The target is glycine cleavage system protein H from Balneolaceae.

Target sequence: MKSTKISKPQWQKYFDTFSLKYLKDEQPEYIEIQVLSEDMGAQHEIGWTPLKGITYDPKSDILEIQIDKLDHLISHPEEIYVNEEDNGWLTGMMVVRRDGEKSIIDIR

Starting nanobody sequence: QVQLVESGGGSVQAGGSLRLSCAASGRTDDLFAMAWFRQAPGKERENVAVILLITGNTYYAESVKGRFTISRDNAKNTVYLQMNSLKPEDTAVYYCAAAKNPTRGKYLESDFVYWGQGTQVTVSS

Structure prediction before any mutation:
Amino acid sequence: MKSTKISKPQWQKYFDTFSLKYLKDEQPEYIEIQVLSEDMGAQHEIGWTPLKGITYDPKSDILEIQIDKLDHLISHPEEIYVNEEDNGWLTGMMVVRRDGEKSIIDIR
Amino acid sequence: QVQLVESGGGSVQAGGSLRLSCAASGRTDDLFAMAWFRQAPGKERENVAVILLITGNTYYAESVKGRFTISRDNAKNTVYLQMNSLKPEDTAVYYCAAAKNPTRGKYLESDFVYWGQGTQVTVSS
Repeated sequence: MKSTKISKPQWQKYFDTFSLKYLKDEQPEYIEIQVLSEDMGAQHEIGWTPLKGITYDPKSDILEIQIDKLDHLISHPEEIYVNEEDNGWLTGMMVVRRDGEKSIIDIR
Repeated sequence: QVQLVESGGGSVQAGGSLRLSCAASGRTDDLFAMAWFRQAPGKERENVAVILLITGNTYYAESVKGRFTISRDNAKNTVYLQMNSLKPEDTAVYYCAAAKNPTRGKYLESDFVYWGQGTQVTVSS
């Protein structure tokens, strides 16, 4: 597993690629989200739930995580780090917002 | 469409080094990964090394780990295979290949949709 920062111009393409695969998988991927902030500490926002897709919209500057009938929105992301399996499959990510809030995302 | 052109093959003595190049042209912005495969006479083609084009992460077959390095030139869509400490068993035709999608598990030959014509590497004792 290797953690790597992705440059902002590549975010949309990177996540679009995985989202197309998620729509075609016979078995759903599952996602867990924890949010860390200086004020509130660690908070468990989303427990293990089927993942439908991940998209980045450069016009609104929003990273959208589409889960079963619910969208989790991360506004104004500044840094995104991804974890990949030995063959490049996305297994996790950390998103740092402009305000410093961090989201820890695990995908299985 | 994407075209892949290999270069840098040739003959070398055991223990020597070679550097293969693969230049990609055409609609290369659709590519997710590039790889080197090799096929020795009488054997099936095998994956040697993979580089992911967005993250730069690399993966190697066990038989070449520590001896071969895959890398790329971001500006030119060119991928390299630096082959050090070459052995006679590395003798093969080396192919450059490109994939448009990630995969769960190991990359299979069928995941690569674009292929070069290959370049011969011969390692003599």

All structures and binding effects here are computed predictions, with no experimental measurements behind them.

The first trial combines D29F in the nanobody's CDR1 loop with A99E and Y107P in CDR3, and the predicted effect is negative. Beforehand, the backbone of D29 hydrogen-bonds to target K13, Y107 rests against target N87, and A99 has no consistent partner. The variant cannot be placed reliably on the target. Proline removes the aromatic ring and restricts the backbone, which may disturb CDR3, but any of the substitutions could be responsible.

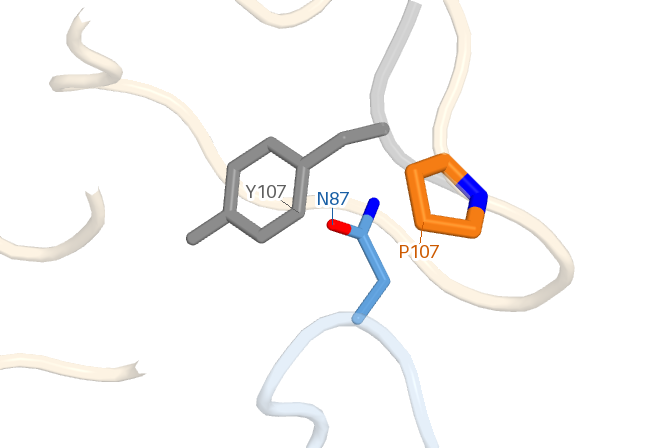
Y107P beside target N87, with the old side chain in gray, the new one in orange and the target in blue. In every panel, a dashed line is a polar contact in that particular model; a bond that most other predictions lack is treated as absent in the text.

Trial 2 makes D29F, L52I in CDR2 and K100L in CDR3, which together are predicted to strengthen binding. F29 lays its ring against target K13, I52 keeps the contact with target G88, and L100 grazes target T17. Elsewhere, binder T55 gains packing against target I6 and Y14, and binder Y59 against target K2, while binder R104 loses its packing against target E29. A closer nonpolar fit may explain the gain. All three substitutions enter the running best.

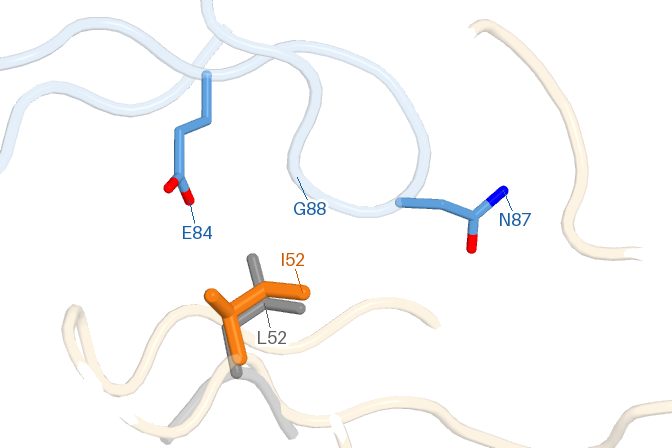
L52I with target E84, N87 and G88.

Next come Y59F in CDR2 with L100N and Y107F in CDR3, and the predicted effect is strongly negative. F59 still lies along the target's E85 to G88 stretch, but without a hydroxyl it loses the hydrogen bond to target E84. Binder positions 100 and 107 keep their contacts, making that bond the likeliest suspect.

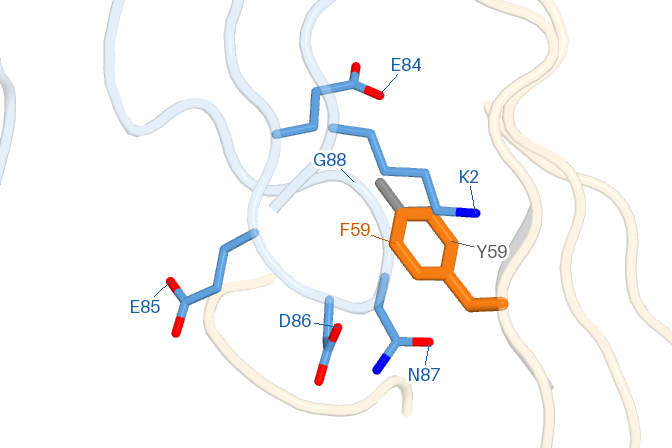
Y59F with target K2 and E84 through G88.

Trial 4 spreads F32E, N57T and N101Y across the three loops and is predicted to weaken binding greatly. In the running best, F32 covers target T17 and F18, N57 hydrogen-bonds to target T4 and E84, and N101 only brushes target T17. No dependable complex emerges for the variant. A charge against a nonpolar patch could be costly, as could a threonine too short to reach asparagine's partners.

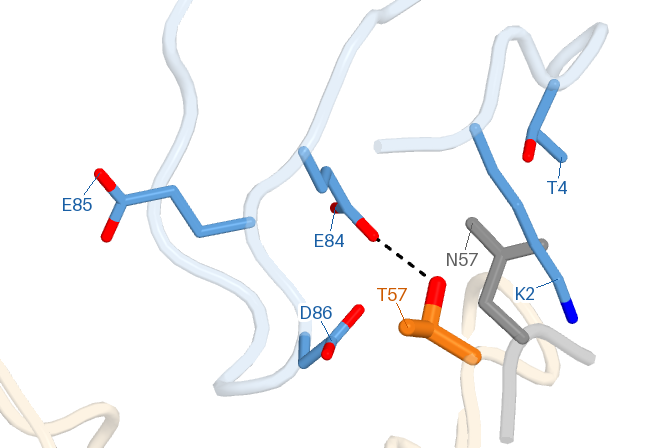
N57T with target K2, T4 and E84 through D86.

On its own, I52T has a large negative predicted effect. Where isoleucine sits snugly against target G88, threonine only skims N87 and G88. Its neighbors loosen too: binder T55 leaves target I6 and Y14, and binder N57 loses its hydrogen bond to target T4. New CDR3 contacts with target E29 and N87 do not compensate. Since glycine has no side chain, the binder probably needs to supply the nonpolar bulk that fills this space.

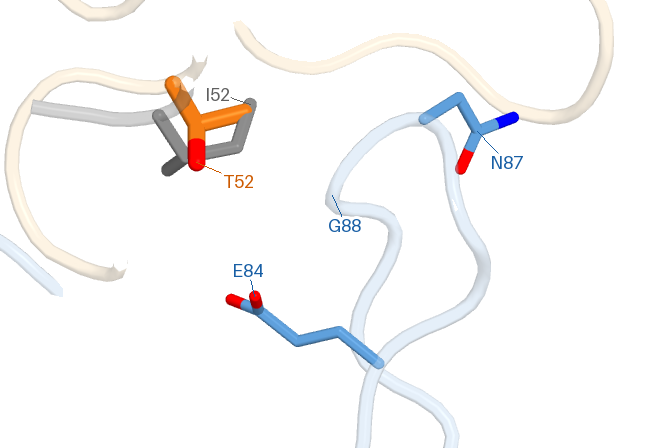
I52T with target E84, N87 and G88.

Trial 6 introduces F32Y, I54T and N57D, and predicted binding falls sharply. In CDR2, I54 normally nestles among Q10, K13 and Y14 on a target helix, but the variant has no convincing bound position. The substitutions add polar groups to two nonpolar contacts and put a negative charge near target E84, all plausible penalties.

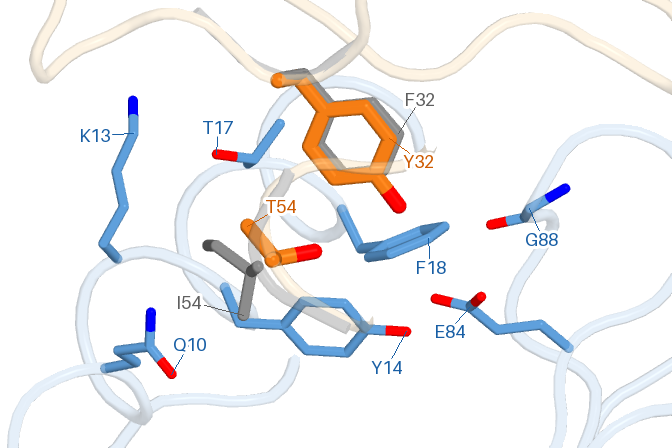
F32Y and I54T, overlaid on the earlier design's pose, with target residues including Q10, K13, Y14, T17 and F18.

With T58D in CDR2 and N101L and R104K in CDR3, the predicted effect is positive. D58 keeps the backbone hydrogen bond to target K2 and adds a salt bridge to it. L101 reaches target L20 and K24, where a leucine and the hydrocarbon stem of a lysine suit a greasy partner. K104 stays against target W89 but gives up arginine's salt bridge to target E29. The individual contributions cannot be separated, and the whole set joins the running best.

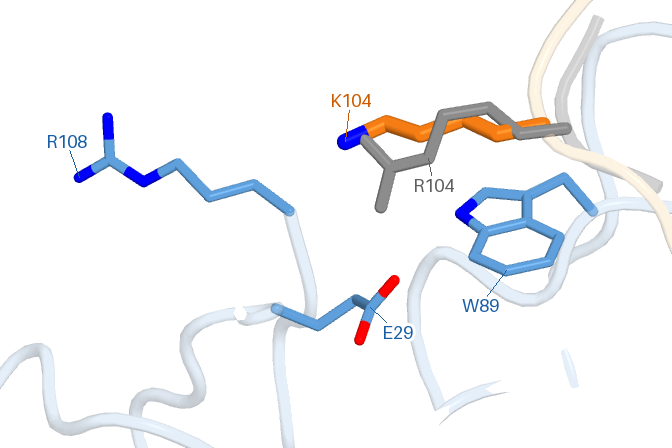
R104K with target E29, W89 and R108.

Trial 8 tests Y59R, G105K and Y107F, which are predicted to weaken binding substantially. Y59 spans target K2, N87 and G88, whereas R59 lies only against target D86. Binder positions 105 and 107 keep their contacts with target N87, and binder K104 even gains salt bridges to target D25 and E29. Those charge pairs apparently cannot offset the costs, which may include losing the flat ring at 59.

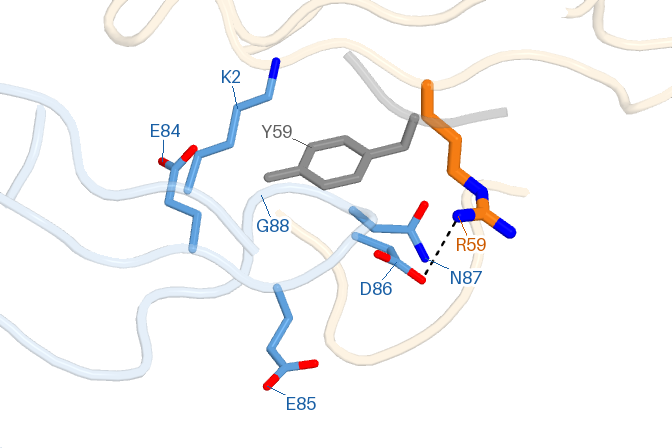
Y59R with target K2 and E84 through G88.

The combination of I52R, I54V and T103I has a strongly negative predicted effect. The new contacts are too uncertain to read. Arginine brings a long, charged chain to the close fit against target G88, and valine shortens the side chain facing target I6, Q10, K13 and Y14. Binder T103 had only glancing contacts, so suspicion falls more on CDR2.

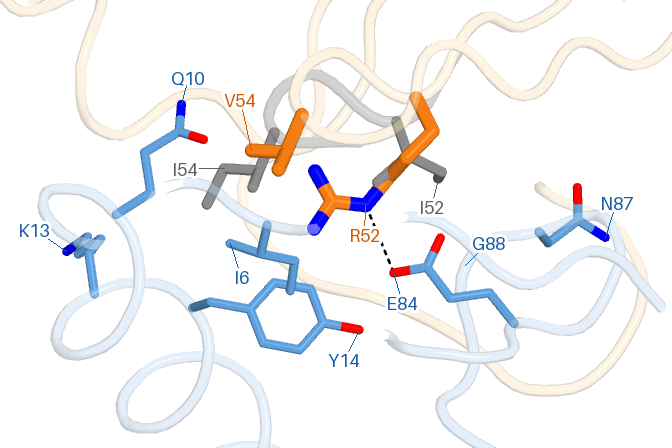
I54V and I52R with target I6, Q10, K13, Y14, E84, N87 and G88.

Trial 10 makes I54T, T55R and G105H, and binding is predicted to be much weaker. T55 fits among target T4, I6 and Y14 while hydrogen-bonding to target E84, and the backbone of G105 bonds to target N87. The variant finds no well-defined placement. Arginine may overfill the space at 55, though the other substitutions could contribute.

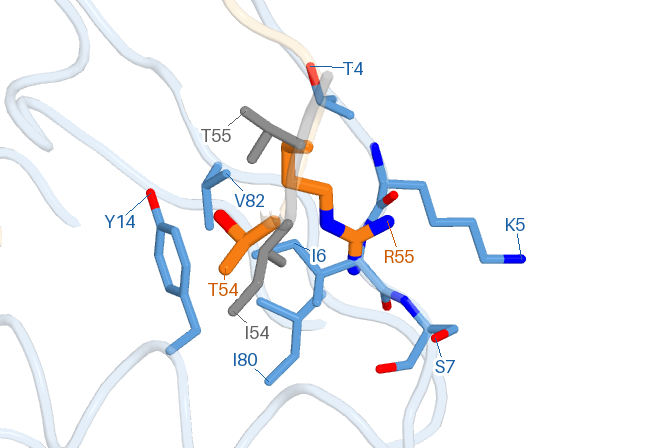
T55R and I54T, overlaid on the earlier design's pose, with target residues including T4, I6, Y14 and V82.

For T55L, L100I and T103R, the predicted effect is also large and negative. The original residues at 100 and 103 hardly meet the target, and the variant yields no trustworthy structure of the complex. Leucine at 55 is bulkier than threonine and cannot make its hydrogen bond to target E84, so nonpolar character alone may not suffice here.

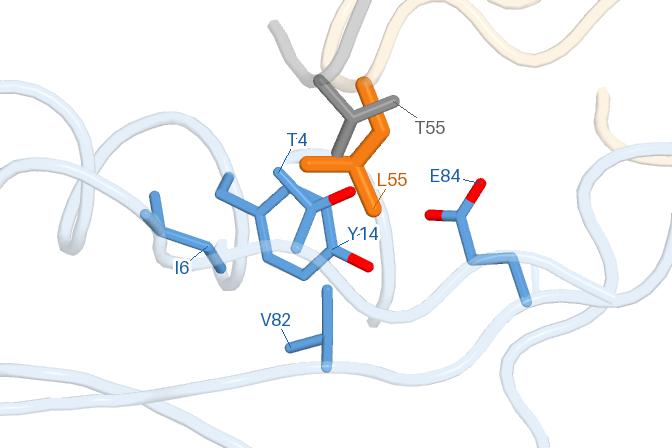
T55L with target T4, I6, Y14, V82 and E84.

Trial 12 brings D30F in CDR1 together with I54Y and Y59G, and is predicted to weaken binding severely. D30 only grazes target K13, but I54 and Y59 both pack broadly. Tyrosine may crowd the target helix at 54, while glycine removes the ring covering target K2, N87 and G88. With the variant's placement unresolved, these remain inferences.

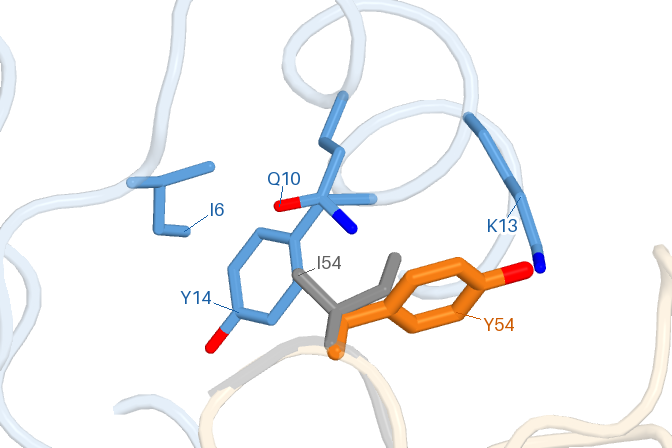
I54Y, overlaid on the earlier design's pose, with target I6, Q10, K13 and Y14.

F32L, I54T and P102L together produce a steep drop in predicted binding. All three original residues lean on the target's helical surface, with F32 and P102 sharing target T17 and F18, and P102 also meeting target K21 and W89. No clear binding arrangement survives. Smaller side chains at 32 and 54 and a less rigid CDR3 could each play a part.

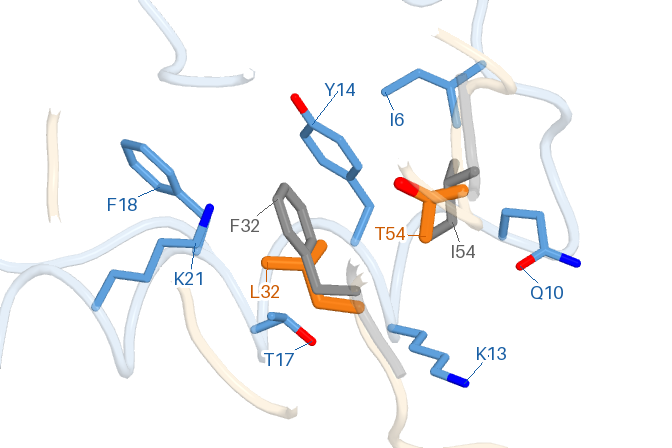
I54T and F32L with target I6, Q10, K13, Y14, T17, F18 and K21.

Trial 14 groups F32L with T103S and K104R, and the predicted effect is strongly negative. L32 holds target T17 but loses F18, S103 retains only a faint touch on target W89, and binder I54 slips off target I6. R104 restores the salt bridge to target E29. Because earlier running bests carried that arginine, the lost aromatic contact at 32 seems a more likely cause.

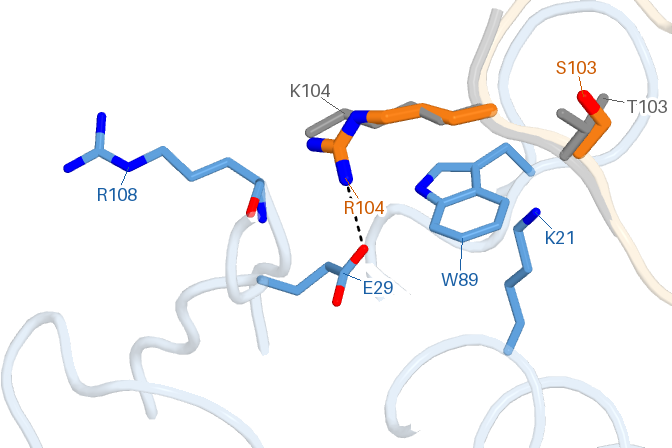
K104R and T103S with target K21, E29, W89 and R108.

The single substitution K104Y is predicted to weaken binding greatly. Lysine lies against target W89, as arginine does, but with tyrosine the nanobody has no reliable position. This suggests a need for a flexible, positively charged chain, which suits both a tryptophan ring and the nearby acidic target residues.

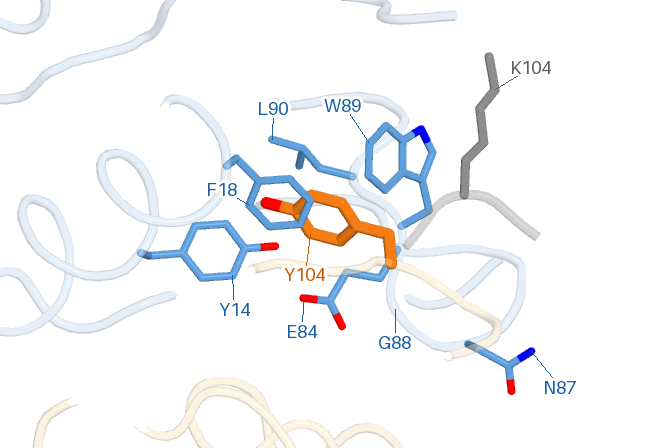
K104Y, overlaid on the earlier design's pose, with target residues including Y14, F18, N87 and W89.

Trial 16 tests T55R alone, with a large negative predicted effect. Arginine could in principle pair with target E84, yet no credible complex forms. Threonine's compact fit among target T4, I6 and Y14 probably leaves too little room. This substitution is damaging even without its companions from trial 10.

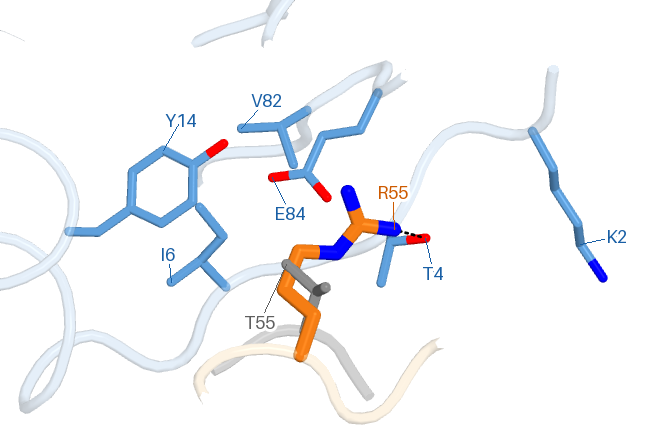
T55R with target K2, T4, I6, Y14, V82 and E84.

Trial 17 makes E109P in CDR3, which is predicted to strengthen binding. Neither residue has a consistent contact with the target, and binder I54 loses its packing against target I6, so the contacts do not explain the gain. Proline might steady the loop, or removing a negative charge might help near acidic target residues. E109P is carried forward.

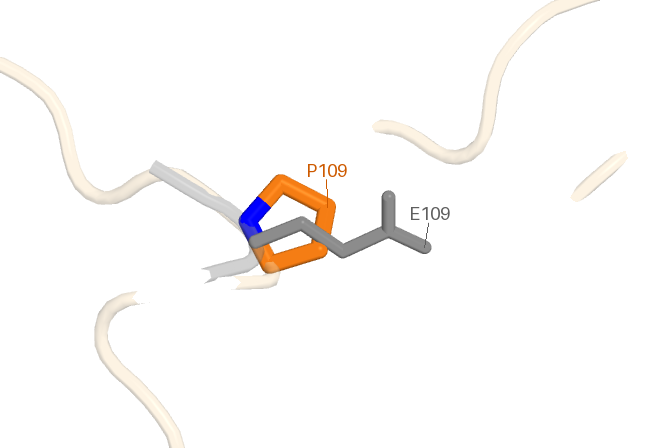
E109P, with no target residue close enough to be drawn.

The overall best design carries D29F, L52I, T58D, K100L, N101L, R104K and E109P. It is predicted to bind far better than the starting nanobody, and its interface is modelled with confidence.

Final sequence: QVQLVESGGGSVQAGGSLRLSCAASGRTFDLFAMAWFRQAPGKERENVAVIILITGNDYYAESVKGRFTISRDNAKNTVYLQMNSLKPEDTAVYYCAAALLPTKGKYLPSDFVYWGQGTQVTVSS

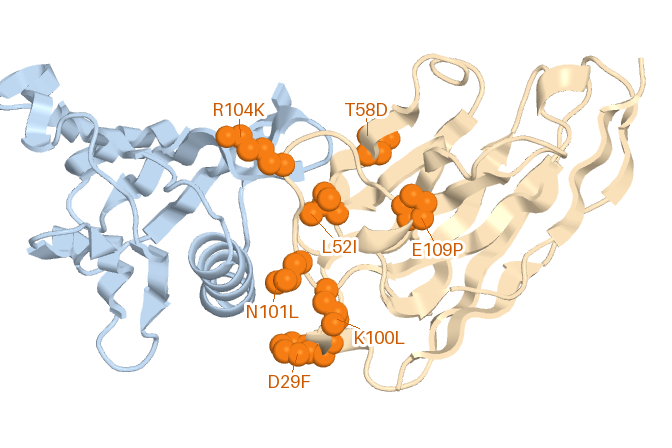
The whole final complex, with the target in pale blue, the binder in pale orange and side chains that differ from the start as orange spheres.

Against this target, the predictions favor a closely fitted CDR2. That means a nonpolar residue such as isoleucine at 52 over target G88, and a compact threonine at 55 that both packs and hydrogen-bonds to target E84. Binder N57 and Y59 also bond to E84, while D58 pairs with target K2. Along the target's helical surface, the favored binder residues are nonpolar: F32, I54, L101 and P102. CDR3 also does best with a flexible positive side chain at 104 against target W89 and a proline at 109.

The evidence is cleanest at 52, 55, 104 and 109, where substitutions appear alone. The predictions argue against threonine at 52, arginine at 55 and tyrosine at 104, and more tentatively against resizing I54 or replacing F32 or Y59. They also caution against trading close packing for extra salt bridges.